The target was a cache domain-containing protein from Actinomadura madurae.

Target sequence: MVAQARRGRRPVPLAVDLDPNNIGSYEYPLAPWFDVPYRTGRRVVVGPYVDYAGTDEYILTFSAPITSDAGFFGVAAADIRATDFERAMLPVLNTEGPATLLINSTGRVLASNTPATIVGSITRPDDLPRRELPPGPDWADCVGLPWFLVRS

Starting minibinder: DPPIWVVVHLILRDGGVFMRVHAFDRETGEEIEFEEELSDEELESLDEDAFLDRVAVALEEYGIDFEEFR

Computed backbone of the complex, before any changes:
């Protein structure tokens, strides 16, 4: 039996395979960097989060579906360490001014140019004026946006 | 959906870029996992189509039917 194209909440058939040597396929539907491209056909940016299954590093993951006329073949993903991502974003933050944060749509800090705020912390969503950061060409149209610049 | 799913991770390691490929056949339960380094020339010219072709070539070397990933 082969599952039809996913729409939202339909179960992934491979999750019921029960083959112990197929653990990777069983765990993938639980990861947003696989599940979101599978469900939506869209790219996703996830994070920051701790990669407990891999290196125990704090990362962002960018993932894109691999698809064709035949359907969904899987995903291609890239991980970037949160510290490397923050360093890359510092010029953007510094242009905005001192004590500037970049946050995601849930209020989690992606980058900060002030030592008072640490990557991964949660901001109070309604306390700070915010300006949407336009997405760059490599992450445009990802699920997981928008990102916001916030003067703290 | 095709019976084979592929997960490709791009990994920065020791000054190089590697792709880790995990392919698994949902019908048979067979799977392979491997890593290959991308050359500086490949990285300089990398776009989505070139990347997928590179993955398909690597999968064929490991016995995975290239036509099913297109």
């Amino acid at each position: 039996m082969v599952a039809q194209a996913r729409r939202g909440r339909r179960p992934v058939p491979l999750a019921v395979d029960l083959d112990p040597n197929n653990i990777g396929s069983y765990e993938y539907p639980l990861a947003p960097w696989f599940d979101v491209p599978y469900r939506t056909g869209r790219r996703v940016v996830v994070g920051p989060y701790v990669d407990y299954a891999g290196t125990d590093e704090y990362i962002l993951t960018f993932s894109a579906p691999i698809t064709s006329d035949a359907g969904f073949f899987g995903v291609a993903a890239a991980d970037i360490r949160a510290t490397d991502f923050e360093r890359a974003m510092l010029p953007v933050l510094n242009t905005e001014g001192p004590a500037t944060l970049l946050i995601n749509s849930t209020g989690r800090v992606l980058a900060s140019n002030t030592p008072a705020t640490i990557v991964g912390s949660i901001t109070r969503p309604d306390d700070l004026p915010r300006r949407e950061l336009p997405p760059g060409p490599d992450w445009a149209d990802c699920v997981g946006l928008p990102w916001f610049l916030v003067r703290s | 959906d095709p019976p084979i799913w592929v997960v490709v991770h791009l990994i920065l390691r020791d000054g190089g870029v590697f792709m880790r490929v995990h392919a698994f056949d949902r019908e048979t339960g067979e799977e392979i996992e491997f890593e290959e380094e991308l050359s500086d020339e490949e990285l300089e010219s990398l776009d989505e189509d070139a990347f997928l072709d590179r993955v398909a070539v690597a999968l064929e070397e490991y016995g995975i039917d290239f036509e099913e990933f297109r």

All structures and binding effects described here were computed, and none was measured.

## Candidate 1

The swaps were D1S, I4V and E60M. Binder Asp1 hydrogen-bonded to the backbone of target Phe72, Ile4 grazed target Phe73, and Glu60 had no lasting contact. The modelled interaction was essentially unchanged, and the starting design was kept. Ser1 only brushed target Ala70, suggesting that the hydrogen bond was dispensable.

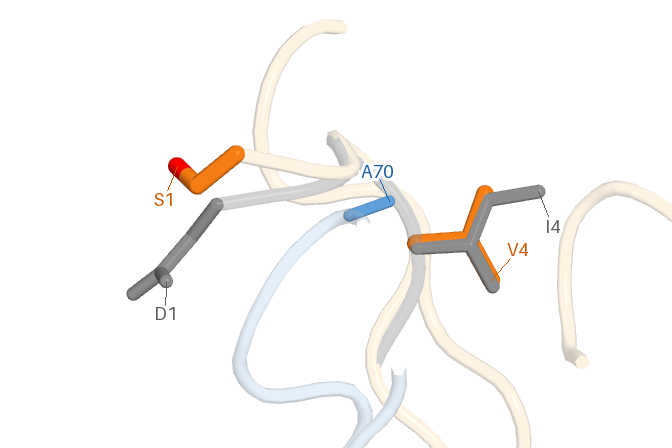
D1S and I4V near target Ala70, with old side chains gray, new ones orange and target residues blue. Here and below, any dashes link polar atoms that lie close in one sampled model; the description keeps to bonds found in a majority of the models.

## Candidate 2

H9F and F24V changed neighboring binder strands, where His9 lay against target Trp33 and Ala77, and Phe24 against Ser25 and Tyr28. The calculation favored the pair, which became the best design so far. Phe9 additionally reached target Thr61 and Asp79. Val24 let go of target Tyr28, which binder Trp5 picked up along with Pro29. A larger, nonpolar ring may have suited the surface beside Trp33, although neither swap was tested alone.

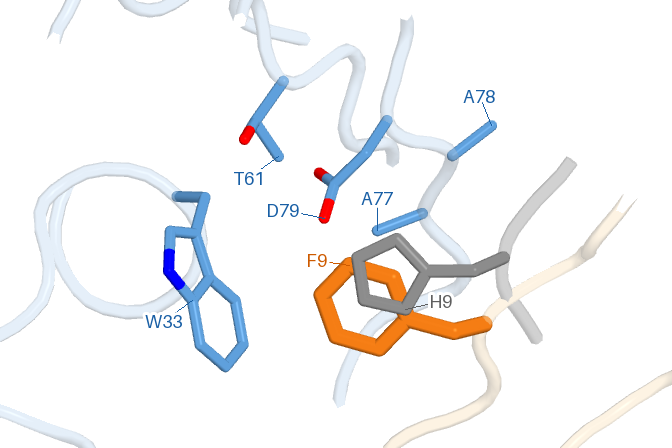
H9F with target Trp33, Thr61, Ala77 and Asp79.

## Candidate 3

This candidate combined W5R, F9L and F34M. Binder Trp5 touched target Tyr28, Pro29, Phe34 and Phe72, Phe9 covered the Trp33 patch, and the binder's own Phe34 grazed target Gln4. The modelled interaction became much weaker. Arg5 retained only target Phe34, and Leu9 only Ala77. Removing both rings from an aromatic surface, while introducing a charge, was the likely cost.

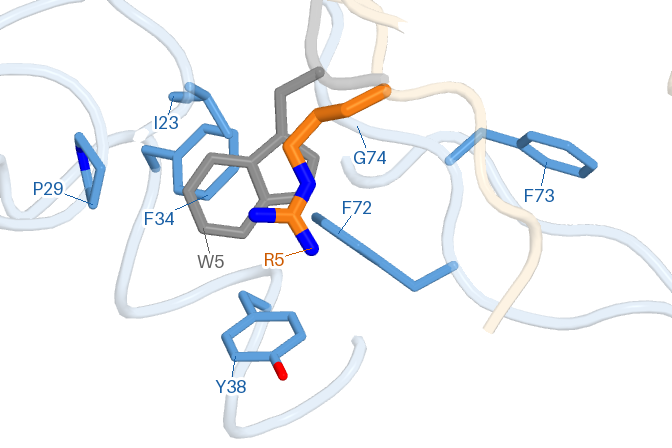
W5R among target Pro29, Phe34, Tyr38 and Phe72.

## Candidate 4

P2F, V6Y and I32L came next. Binder Pro2 rested on target Ala70, Gly71 and Phe73, Val6 formed backbone hydrogen bonds with Phe73 and Val75, and Ile32 made no regular contact. The calculation strongly disfavored the set. Tyr6 preserved the bonds and leaned on target Phe73, but Phe2 lost Ala70 and Gly71. The added bulk may have displaced the binder's first strand.

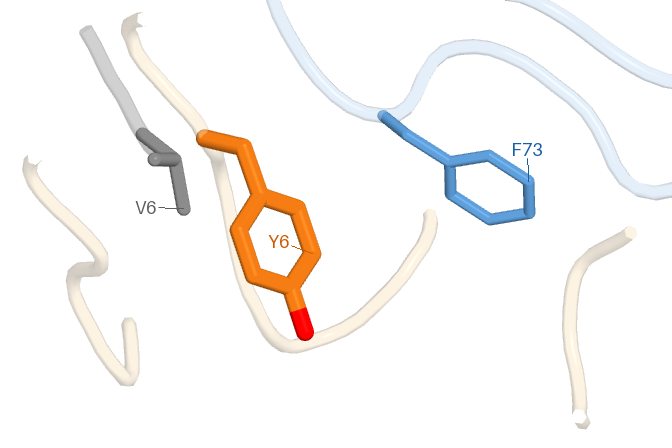
V6Y beside target Phe73.

## Candidate 5

P2V revisited the proline on the target's Ala70–Phe73 loop, joined by F34L, where the binder grazed target Gln4, and E42A, away from the interface. The modelled interaction weakened. Val2 kept proline's partners, but the pose moved and binder Asp1 lost its hydrogen bond. Proline's rigidity may have helped seat this end.

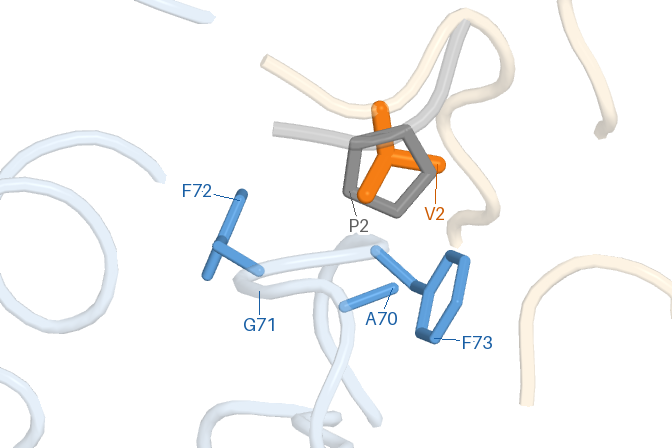
P2V with target Ala70, Gly71, Phe72 and Phe73.

## Candidate 6

D1I, E30H and F51T replaced the aspartate bonded to target Phe72, a noncontacting glutamate, and a helix phenylalanine resting on target Ala76. This combination was heavily disfavored by the calculation. Ile1 merely skimmed target Ala70, while His30 and Thr51 held no contacts. Since candidate 1 had tolerated losing Asp1, the missing hydrophobic cover over Ala76 was a plausible cause.

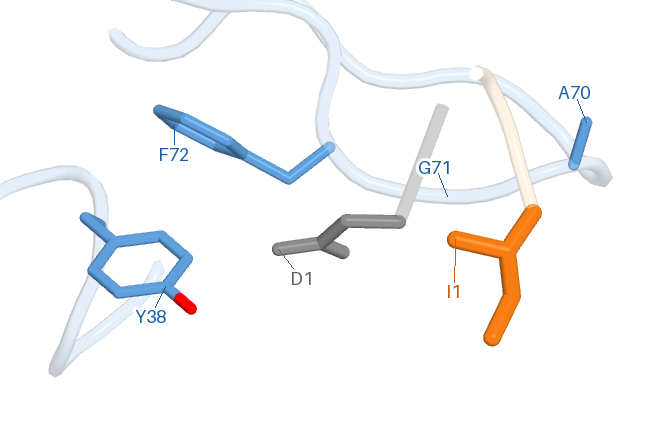
D1I near target Tyr38, Ala70, Gly71 and Phe72.

## Candidate 7

The swaps were E35R, E61S and G63D. Binder Glu35 brushed target Met1 and Gln4, Glu61 brushed Arg10, and Gly63 had no partner. A weaker interaction was modelled. Binder Arg13 gained a salt bridge to target Glu57, and strand pairing extended to Asp79, but the binder's helix left target Ile66 and Ala76. The polar gains apparently did not offset the lost packing.

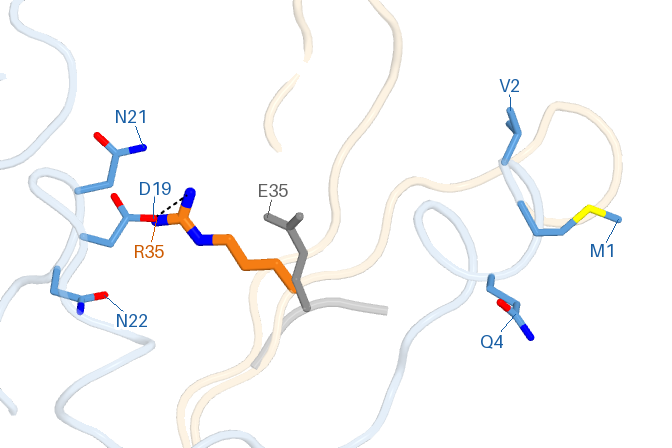
E35R with target Met1, Gln4, Asp19 and Asn21.

## Candidate 8

V7L and R13M both fell in the binder's first strand. Val7 nestled among target Tyr28, Trp33, Phe34 and Val75, whereas Arg13 had no lasting contact. The modelled interaction weakened sharply. Leu7 kept only Trp33 and Phe34, suggesting that this hollow suited compact, strand-favoring valine better than a longer side chain.

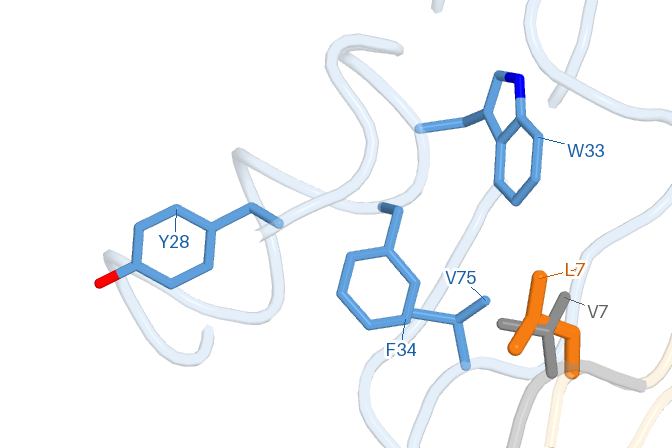
V7L among target Tyr28, Trp33, Phe34 and Val75.

## Candidate 9

G29S and E36M altered third-strand binder positions that did not regularly touch the target. The calculation disfavored them. Met36 grazed target Arg10 and Pro11, and binder Arg20 met target Leu14. These contacts did not explain the decline.

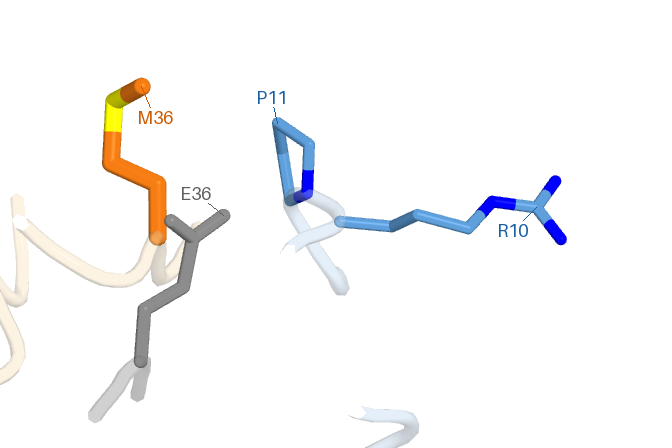
E36M near target Arg10 and Pro11.

## Candidate 10

This candidate carried E31Y, E33M and R54Q. Binder Glu31 lightly touched target Ser25, Glu33 skimmed Gln4, Pro13 and Leu14, and Arg54 had no partner. The result was a far weaker modelled interaction. Tyr31 settled on target Val16 and Met33 brushed Arg10, while binder Trp5 moved from target Tyr28 and Pro29 to Tyr38. New peripheral contacts may have pulled the binder off its preferred seat.

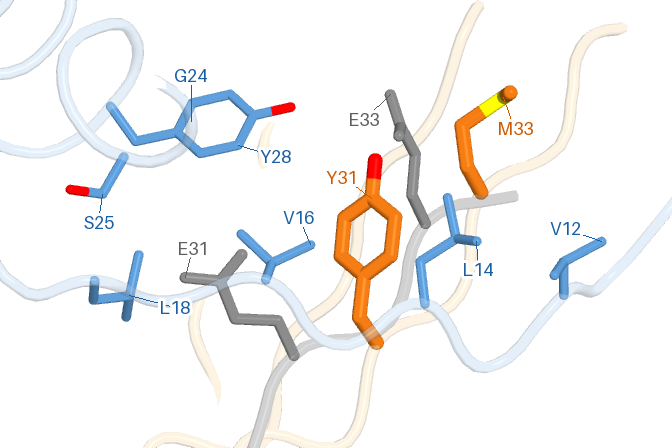
E31Y and E33M with target Val12, Leu14, Val16 and Ser25.

## Candidate 11

V8K and E35L replaced a valine whose backbone paired with target Val75 and Ala77, and a glutamate grazing target Met1 and Gln4. The calculation strongly disfavored the pair and gave no reliable pose. New contacts were therefore uncertain, but a charge amid the nonpolar strand pairing could have been disruptive.

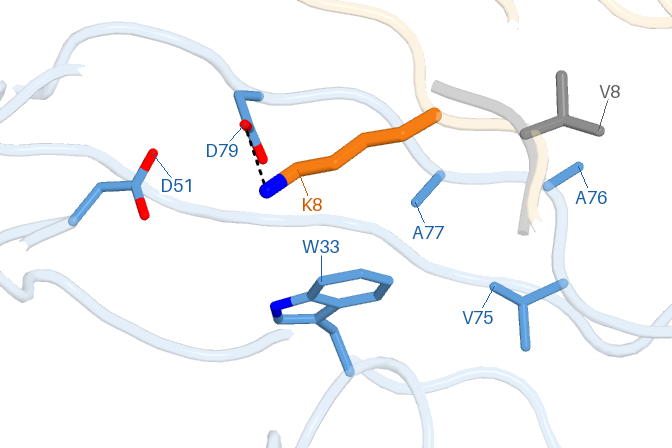
V8K near target Trp33, Val75, Ala76 and Ala77.

## Candidate 12

E60D accompanied F69V and R70P at the binder's tail. Glu60 had no partner, Phe69 lay against target Phe73, and Arg70 brushed Ser68 and Phe73. The modelled interaction grew weaker. Val69 touched target Ala70 instead, and Pro70 held no contact, so lost aromatic packing probably contributed.

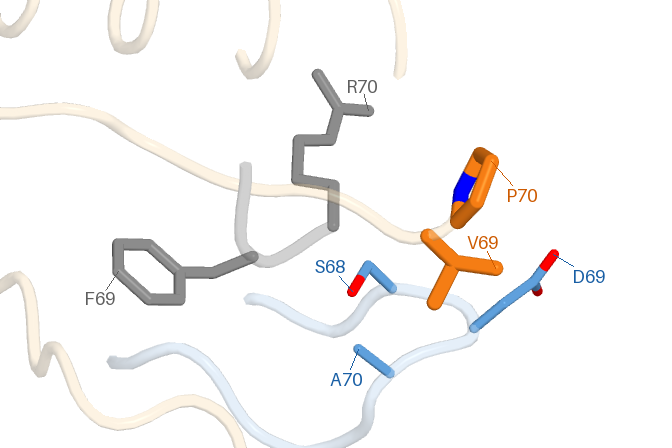
F69V and R70P by target Ser68, Asp69 and Ala70.

## Candidate 13

D1E lengthened the side chain bonded to target Phe72, and E36S changed a noncontacting position. This pair was disfavored by the calculation. Glu1 hydrogen-bonded to target Tyr38 instead, and binder Trp5 lost target Pro29. The longer reach may have nudged the strand out of place.

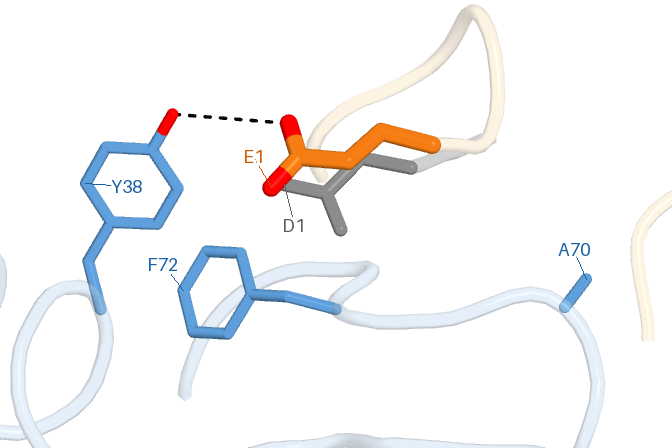
D1E with target Tyr38, Ala70 and Phe72.

## Candidate 14

The swaps were F9L, E27D and E31S. Binder Phe9 spanned target Trp33, Thr61, Ala77 and Asp79, Glu27 had no partner, and Glu31 grazed target Ser25. The modelled interaction weakened. Leu9 touched target Ala77 and Ala78 but, as in candidate 3, missed Trp33, suggesting that a ring was needed to reach it.

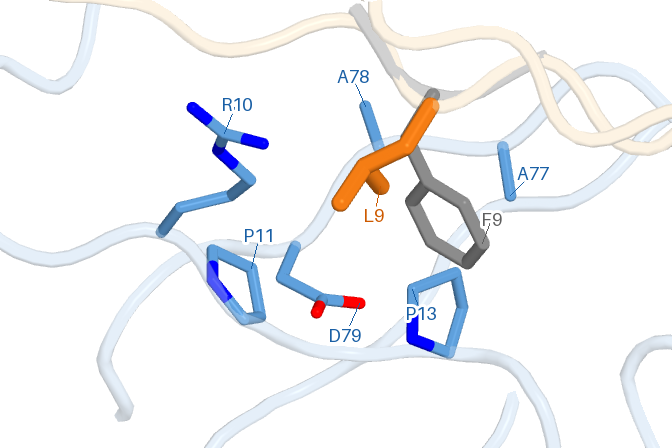
F9L with target Ala77, Ala78 and Asp79.

## Candidate 15

L10I came with E30D and V55L. Binder Leu10 paired through its backbone with target Ala77, while Glu30 and Val55 lacked steady partners. The modelled interaction got stronger, making this the best design so far. Ile10 kept the pairing and binder Val8 regained target Ala76. Leu55 grazed target Ile66 as binder Leu52 left it. Isoleucine's preference for strands may have helped, though its effect was not isolated.

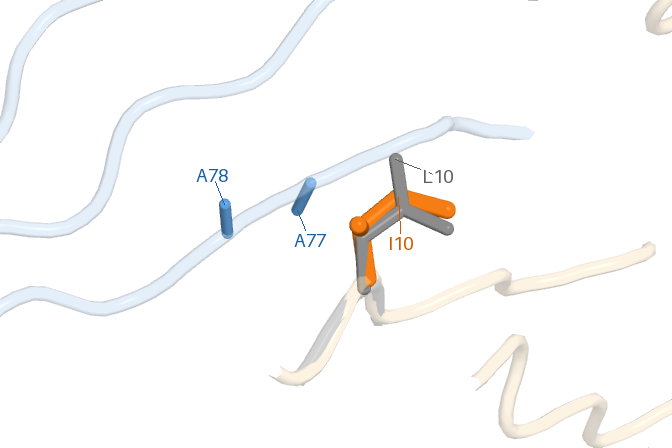
L10I beside target Ala77 and Ala78.

## Candidate 16

D1S and S39T accompanied the reversion V24F. Binder Asp1 now only skimmed target Tyr38 and the Ala70 loop, Val24 touched target Ser25, and Ser39 had no partner. The modelled interaction held about level, and the swaps were not kept. Phe24 regained target Tyr28 as binder Trp5 lost it, and binder Arg20 lost a salt bridge to target Asp19. Gains and losses may have cancelled.

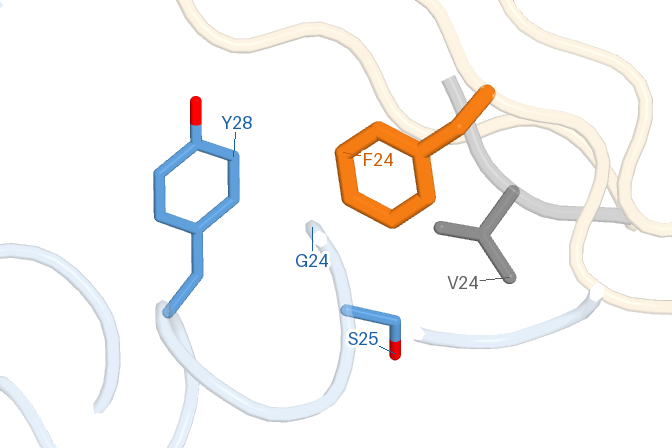
V24F with target Gly24, Ser25 and Tyr28.

## The final design and the target's preferences

Candidate 15 was the best overall, carrying H9F, L10I, F24V, E30D and V55L. Its interface was confidently modelled, and its predicted binding was much stronger than the starting design's.

Final sequence: DPPIWVVVFIILRDGGVFMRVHAVDRETGDEIEFEEELSDEELESLDEDAFLDRLAVALEEYGIDFEEFR

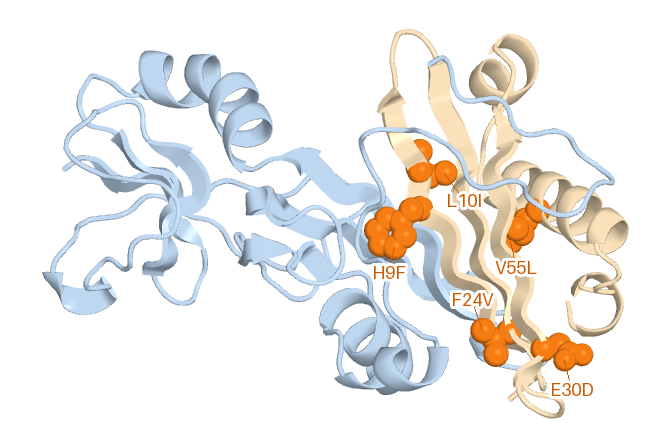
The final complex, with the target pale blue, the binder pale orange and side chains differing from the start as orange spheres.

The predictions favored a binder strand whose Val6, Val8 and Ile10 paired with the backbone of target Phe73, Val75 and Ala77. Between these compact, branched residues, small Val7 fitted among target Tyr28, Trp33, Phe34 and Val75. Aromatic rings flanked them, with Trp5 on target Tyr28, Pro29, Phe34, Tyr38 and Phe72, and Phe9 on Trp33.

Around the strand, the calculation favored keeping binder Pro2 and Phe69 against target Phe73, and Phe51 over Ala76. Polar links from binder Arg20, His22 and Glu31 reached target Asp19, Tyr28 and Ser25, respectively. Binder position 1 appeared to tolerate serine, and position 24 either valine or phenylalanine.

Because swaps always came in groups, each preference remained an inference. The predictions argued against positive charges at binder positions 5 and 8, extra bulk at 6 and 7, loss of the rings at 5, 9, 51 and 69, and peripheral contacts gained at the expense of central packing.